Reading a minibinder's interface with an IsaB family protein

The surface our binder covers is mostly beta strand, edged by loops, with aromatic side chains lying among charged and polar ones. It belongs to an immunodominant staphylococcal antigen IsaB family protein from Staphylococcus agnetis. The binder has 79 residues and three helices.

Target sequence: MHKFTAVFLLNSVLLGYFTEDRVKANEVSSTYLENKLESEKMYNFVGNASKKATFIINKEFIDSLDNGKLRFNGYIIKQNTNSDVEYKKVFDSQVIAISNNKAKSISFYINDELVSLSDVKKVYNKDKLKHIPYTNEDARYPEDGAYIYKGDKIYLQFEVSNNYLTFVTLGSPETE

Starting binder: MSEELEEALEEILVDVLLFRLELRDEYKREGRPKEERRKRFREYVRRVVEEVRENFDLPPEREERFERHLQSLLNAAFR

Backbone model:
């Protein structure tokens, strides 16, 4: 009986910072999305990304960052918007939603040791890939940090730790 | 390790990612110092680690994997 106890305990910590209705906004009809995709010829991903993250090094996915024909968990990416946003969880993805089918960004973690920095460097155009090293004392490797792929339509940011990708953001890059 | 326990750990990671983004946007909107945001996020992550250690009784290798992801989110806050 761990699920309710764990969620309850952690929710008390989270509630002290934000009270968002994150769970309510995650449902998308998979049948509707599949029919829509076939008519639009888009690269489409639906589901939990953490375990299936090898799509990141797939050529058709990478091409979608340049041509903009990407649908991810029911959302298309509209970065660089000033629209009001809502924070949603859809499968294991965090969506900063503008509407029910448009997102400013989508973030998800990647299972340990599933995709390496070397894998990324083999398939992504280095001229479009910017490295932003971590600046804190806890960072161990000079190649760790954020990598931003500046796709012609959609940016993709990887976080790299210990030579492996840990999480990804599609759309508006995180800047400090 | 039950399926329910794995789902809870996954939800925690997604919630921590969400909190980082919301906190960043809050501090930017209010014009508050990023050093204060970073300190607050570091403390939050530390408490998450403590709660998971105390309540989930994970095998050591699974605990290390979970904490590696949390450390990555923490490191990202210092960019």
């Amino acid at each position: 009986m761990h699920k309710f106890t764990a969620v309850f305990l952690l929710n008390s910590v989270l509630l002290g910072y934000f009270t968002e209705d994150r769970v309510k906004a995650n449902e998308v009809s998979s049948t509707y999305l599949e029919n829509k995709l076939e008519s639009e010829k888009m690269y489409n991903f639906v589901g939990n990304a953490s375990k299936k993250a090898t799509f990141i090094i797939n050529k058709e996915f990478i091409d979608s960052l340049d041509n903009g024909k990407l649908r991810f968990n029911g959302y298309i990416i509209k970065q660089n918007t000033n629209s009001d946003v809502e924070y949603k969880k859809v499968f294991d993805s965090q969506v900063i939603a503008i509407s029910n089918n448009k997102a400013k960004s989508i973030s998800f973690y990647i299972n340990d040791e599933l995709v390496s920095l070397s894998d990324v460097k083999k398939v992504y155009n280095k001229d479009k890939l910017k490295h932003i090293p971590y600046t804190n004392e806890d960072a161990r490797y000079p190649e760790d940090g954020a990598y931003i792929y500046k796709g012609d339509k959609i940016y993709l940011q990887f976080e790299v730790s210990n030579n492996y990708l840990t999480f990804v953001t599609l759309g508006s890059p995180e800047t400090e | 390790m039950s399926e329910e326990l794995e789902e809870a750990l996954e939800e925690i990671l997604v919630d921590v990612l969400l909190f980082r983004l919301e906190l960043r946007d809050e501090y930017k909107r209010e014009g508050r110092p990023k050093e204060e945001r970073r300190k607050r996020f570091r403390e939050y992550v530390r408490r998450v680690v403590e709660e998971v250690r105390e309540n989930f009784d994970l095998p050591p290798e699974r605990e290390e994997r979970f904490e590696r992801h949390l450390q990555s989110l923490l490191n990202a806050a210092f960019r």

Every structure and every effect on binding here is computed, not measured in a laboratory. Each mutant is built on the current lead, initially the starting binder, and compared with it. Substitutions always refer to the binder.

Q: Suppose we change Phe56 to Leu. What happens to binding?

A: Probably very little, the prediction says. Neither side chain makes steady contact with the target from this loop. The pose shifts and binder Arg24 stops resting against target Glu174, at no evident cost. The lead is unchanged.

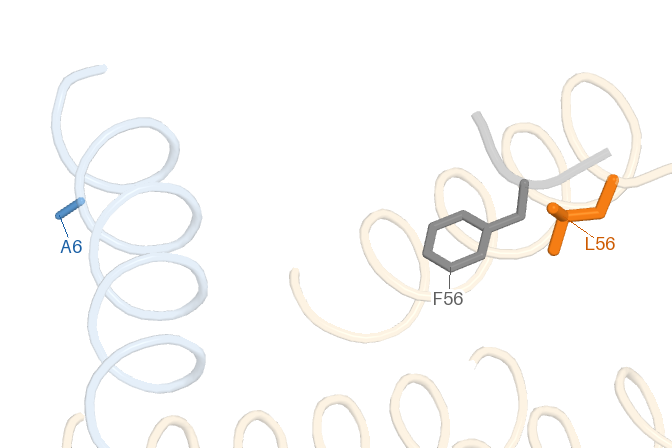
Phe56 to Leu with target Ala6; in the close-ups, old side chains are gray, new ones orange and target residues blue. Dashes in these pictures mark polar contacts in a single prediction; the discussion ignores those that don't recur across predictions.

Q: Is predicted binding worse or better with Ser72 to Leu and Leu73 to Tyr?

A: Far worse, and the mutant has no reliable placement on the target. In the lead's third helix, Ser72 hydrogen-bonds to target Thr166 and Leu73 lies against target Phe167. Enlarging both may crowd a close fit, though we cannot separate their effects.

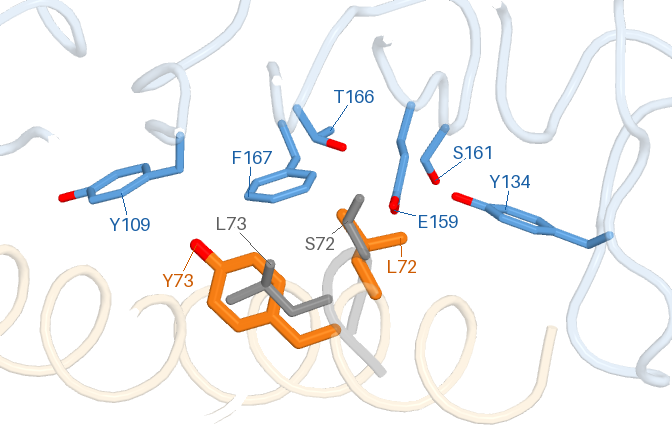
Ser72 to Leu and Leu73 to Tyr, with target Tyr109, Glu159, Thr166 and Phe167.

Q: Can we say whether Arg79 to Tyr raises predicted binding?

A: It doesn't; binding is about flat. The terminal arginine touches target Tyr134 and Ala146, forms a salt bridge with Glu159 and hydrogen-bonds to the Glu174 backbone. Tyrosine merely grazes target Thr135. However, binder Arg20 takes over the pairing with Glu159, which may compensate. Arg79 stays.

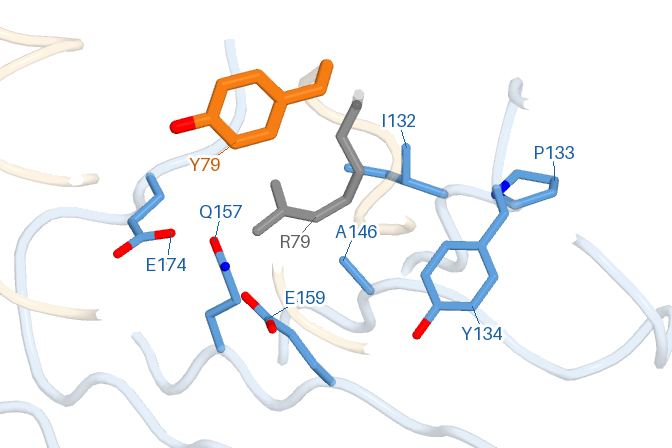
Arg79 to Tyr, with target Tyr134, Ala146, Glu159 and Glu174.

Q: Is Ser72 to Leu with Arg79 to Trp an upgrade?

A: No, it is a large predicted downgrade, with no trustworthy pose. It removes the serine that bonds to target Thr166 and the arginine that pairs with target Glu159. Leu72 is common to both steep drops, and position 79 tolerates another aromatic, so suspicion falls on the leucine, without proof.

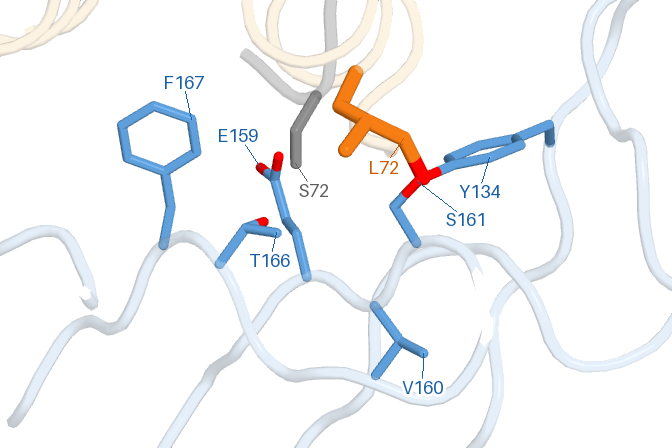
Ser72 to Leu, with target Glu159, Ser161, Thr166 and Phe167.

Q: Suppose we introduce Glu26 to Lys. How does binding respond?

A: We expect hardly any change. Neither residue steadily touches the target from this spot on the first helix, so the reversed charge presumably has no partner to attract or repel. We keep the lead.

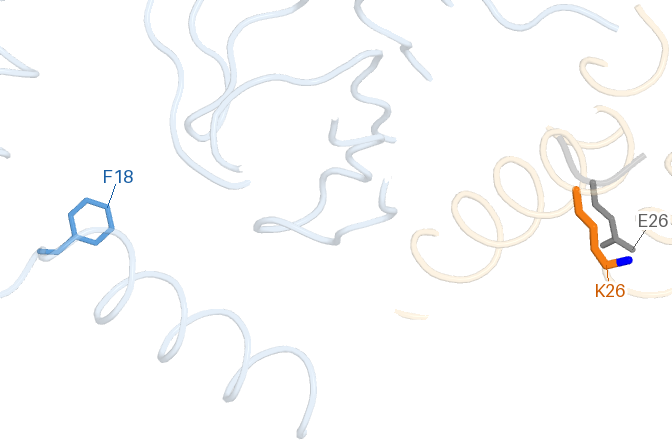
Glu26 to Lys, with target Phe18.

Q: Is binding worse or better with Ala8 to Lys, Tyr44 to Leu and Gln71 to His?

A: Neither; it is predicted to be about the same. Position 8 stays clear of the target. On the second helix, Leu44 gives up the tyrosine's contact with target Leu14, while His71 settles against target Asp138, which glutamine only brushes. As the pose shifts, binder Asn75 bonds to Asp138, but contacts with target Asp92 and Asp112 go. Gains and losses may cancel, and the lead stands.

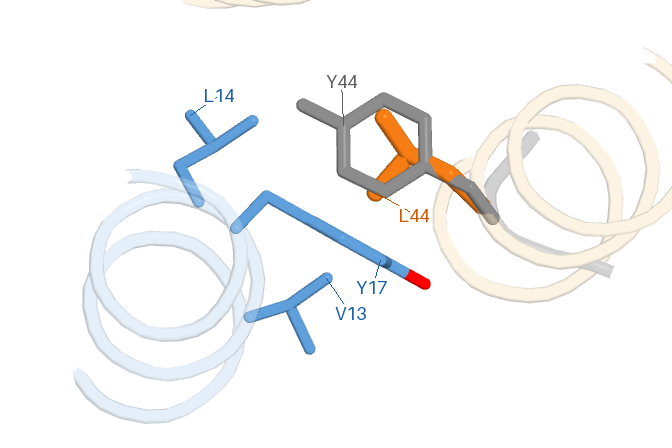
Tyr44 to Leu, with target Val13, Leu14 and Tyr17.

Q: Does Glu22 to Phe raise binding?

A: It doesn't; the prediction is essentially level. On the first helix, glutamate lies against target Phe18 and Tyr87, and phenylalanine against Tyr17 and Tyr87. A ring among aromatics sounds attractive, but it appears only to trade one contact for another, so Glu22 remains.

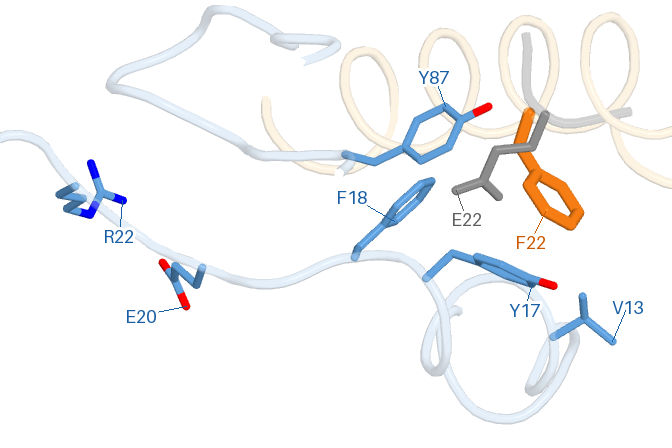
Glu22 to Phe, with target Tyr17, Phe18 and Tyr87.

Q: Is the combination of Glu11 to Gly, Leu13 to Asn and Glu22 to Gly an upgrade?

A: No, the model makes it a severe downgrade and cannot place it confidently. In the lead, Glu11 pairs with target Lys89, Leu13 covers target Tyr109 and Glu22 meets target Tyr87. Trading these for a polar amide and flexible glycines probably weakens both the interface and the first helix.

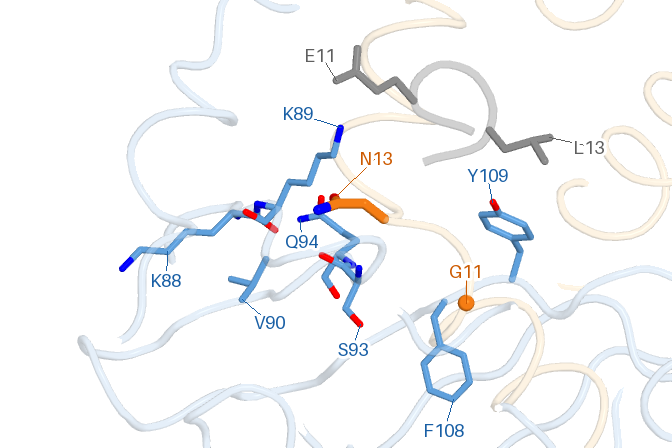
Leu13 to Asn and Glu11 to Gly, laid onto the earlier design's pose, with target Lys89 and Tyr109.

Q: Suppose we make Glu4 to Tyr, Leu13 to Ala and Arg68 to Ile. What becomes of binding?

A: It is predicted to weaken greatly, again without a dependable pose. Glu4 has no steady partner, but alanine offers target Tyr109 much less nonpolar surface than leucine does, and isoleucine cannot reproduce the salt bridge from Arg68 to target Asp112. Either loss could matter.

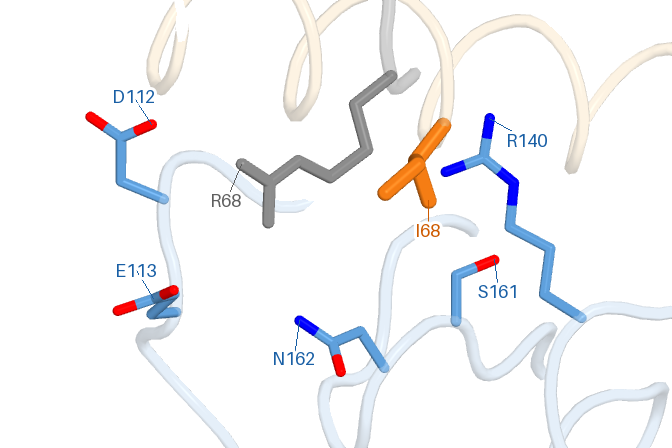
Arg68 to Ile, with target Asp112, Ser161 and Asn162.

Q: Is binding worse or better with Val14 to Gly?

A: Better, as modelled, and this mutant becomes the current lead. Valine sits against target Lys89, Asp92 and Tyr109; with glycine, the backbone hydrogen-bonds to target Gln94 instead. The pose shifts, and binder His69 exchanges its contact with target Thr166 for one with Phe167. Glycine usually destabilizes a helix, but here it may let the helix approach the target more closely.

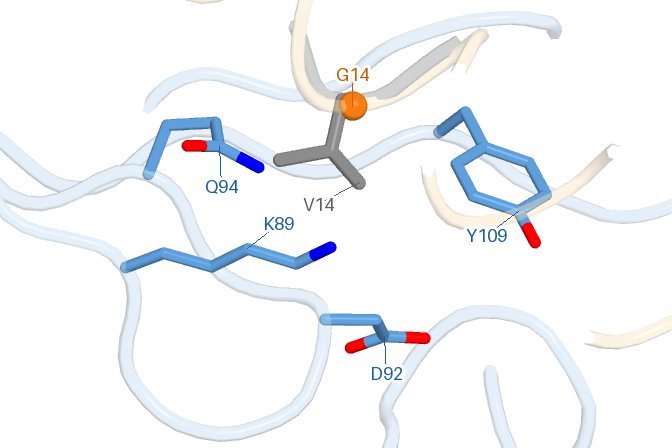
Val14 to Gly, with target Lys89, Asp92, Gln94 and Tyr109.

Q: Would you say Asp25 to Gly, Ser72 to Gly and Ala76 to Ser raise binding?

A: They don't; they lower predicted binding sharply and leave the pose uncertain. In the lead, Asp25 hydrogen-bonds to target Tyr87, Ser72 to target Thr166, and Ala76 touches target Glu159. Glycine cannot make those side-chain bonds and may loosen both helices, though no single substitution can be blamed.

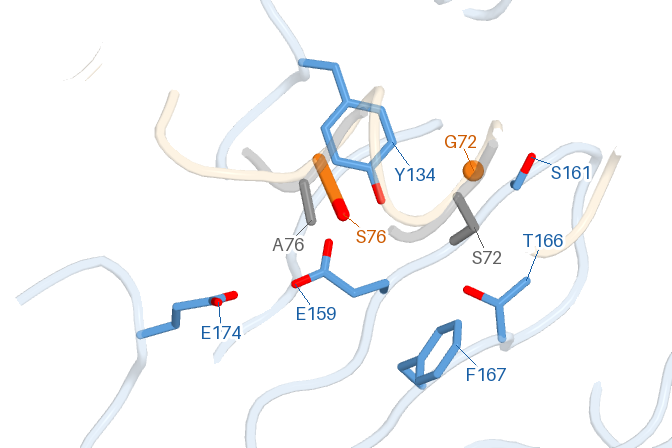
Ser72 to Gly and Ala76 to Ser, laid onto the earlier design's pose, with target Glu159, Thr166 and Phe167.

Q: Is Leu21 to Phe with Arg68 to Phe and His69 to Gln an upgrade?

A: No, a predicted downgrade. Phe21 presses on target Ile96, Ser107 and Glu174, which leucine only skims. But Phe68 swaps the salt bridge with target Asp112 for contact with Ser161 and Asn162. Gln69 just reaches target Asn111, whereas histidine bonds to the target's Ile110 backbone and touches Asp112 and Phe167. The third helix's losses plausibly outweigh the added packing.

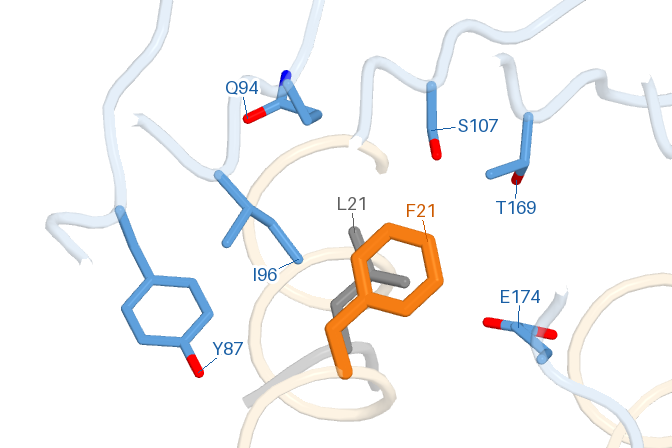
Leu21 to Phe, with target Ile96, Ser107 and Glu174.

Q: Suppose we change only Leu13 to Phe. What happens to binding?

A: The model expects it to weaken. Both side chains lie on target Tyr109, but with the larger ring the pose shifts. Binder Leu17 leaves target Phe108, binder His69 leaves target Asp112 and Phe167, and binder Glu10 nears the like charge of target Asp92. New contacts from binder Arg68 apparently do not make up for this, so Leu13 stays.

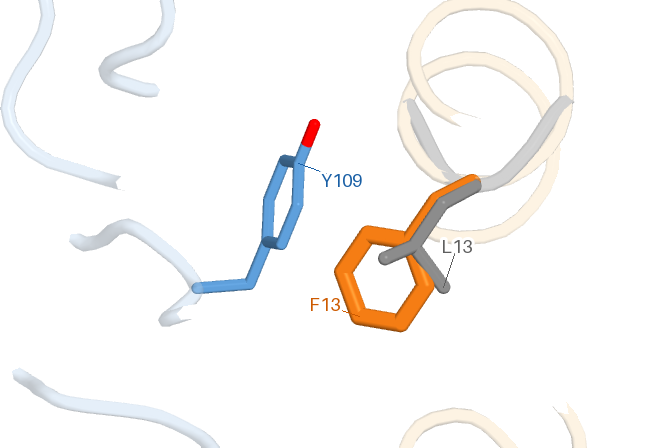
Leu13 to Phe, with the old binder laid onto the new pose, beside target Tyr109.

Q: Is predicted binding worse or better with Glu10 to Val, Leu17 to Met and Phe78 to Met?

A: Far better, and all three enter the current lead. Flexible Met17 keeps leucine's contacts with target Gln94, Ser107, Phe108 and Phe167 and adds Tyr109. In the shifted pose, binder Glu11, Asp15 and Leu18 make new contacts with target Lys89. Yet Val10 forfeits the salt bridge to target Lys51, and Met78 loses the contacts with target Thr135 and Asn136. A better seated first helix is a reasonable inference, but the credit belongs to the set.

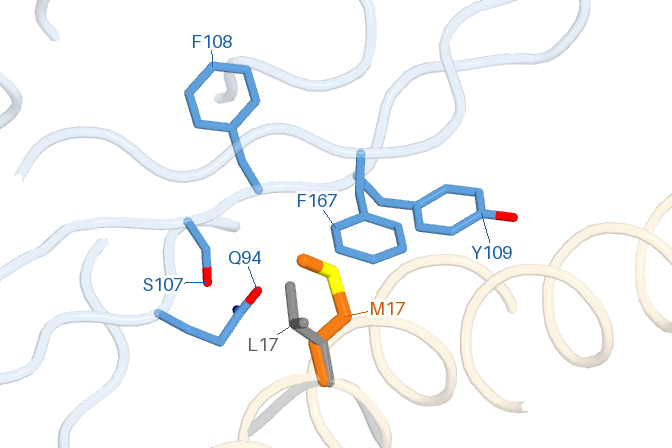
Leu17 to Met, with the old binder laid onto the new pose, beside target Gln94, Ser107, Phe108, Tyr109 and Phe167.

Q: Do Phe56 to Tyr and Ser72 to Val raise binding?

A: They do, in the prediction, and the pair joins the current lead. Position 56 still has no steady contact with the target. Val72 trades serine's hydrogen bond to target Thr166 for packing against Glu159 and Phe167. The pose shifts, bringing binder Leu13 and His69 onto Phe167 too, while a few contacts elsewhere lapse. Compact valine may fill a space too tight for leucine, although neither is tested alone.

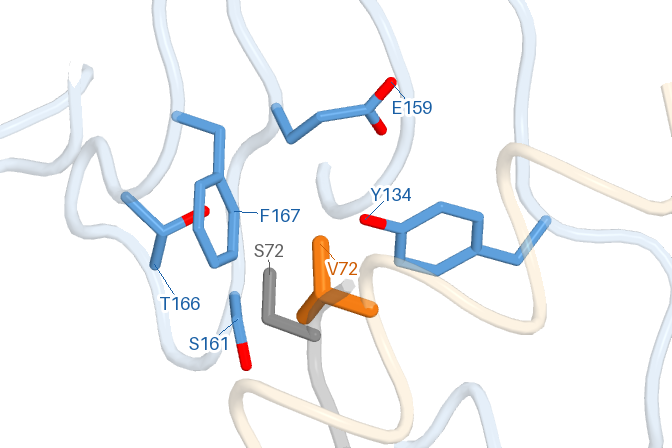
Ser72 to Val, with target Glu159, Thr166 and Phe167.

Q: Is Glu11 to Asp with Arg24 to Lys an upgrade?

A: No, more of a predicted sidegrade. The shorter Asp11 keeps the backbone hydrogen bond to target Lys89 but loses the salt bridge. Lys24 forms one with target Glu174, which arginine only grazes. The exchange seems to balance, and the lead holds.

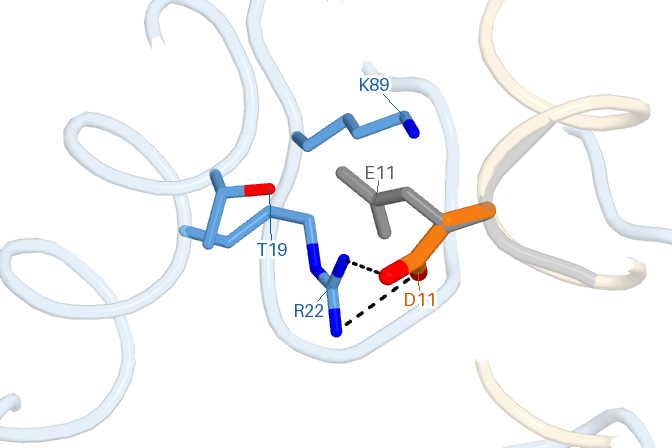
Glu11 to Asp, with the old binder laid onto the new pose, beside target Lys89.

The best design overall therefore carries Glu10 to Val, Val14 to Gly, Leu17 to Met, Phe56 to Tyr, Ser72 to Val and Phe78 to Met. It is predicted to bind far better than the starting binder, with a confidently modelled interface.

Final binder: MSEELEEALVEILGDVMLFRLELRDEYKREGRPKEERRKRFREYVRRVVEEVRENYDLPPEREERFERHLQVLLNAAMR

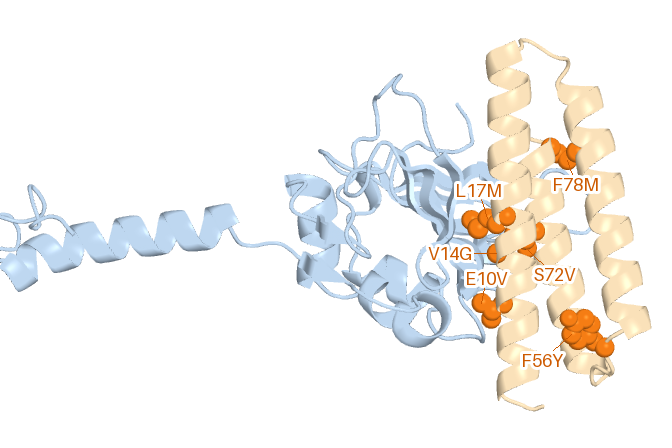
The final complex, with the target pale blue, the binder pale orange and side chains that differ from the start as orange spheres.

What does this target want? The predictions favor moderately sized side chains over its Tyr109, Phe108 and Phe167, supplied by binder Val10, Leu13, Met17, His69, Val72 and Leu73. They prefer glycine to valine at binder position 14, and leucine to phenylalanine at 13.

Around that center, the favored design matches charges: binder Glu3 and Glu7 with target Lys51, Glu11 and Asp15 with target Lys89, Arg20 with target Glu174, Arg65 with target Asp112 and Arg79 with target Glu159. Binder Asp25 and Asn75 hydrogen-bond to target Tyr87 and Asn136. Some of these edge pairings appear replaceable, and the single substitutions tried at binder positions 22, 26, 56 and 79 change little.

The predictions discourage small or polar residues at binder position 13, leucine or glycine at 72, and replacing Arg68 with a nonpolar residue, although those warnings all come from combined substitutions. Above all, they favor a close fit on the aromatic center over simply adding bulk.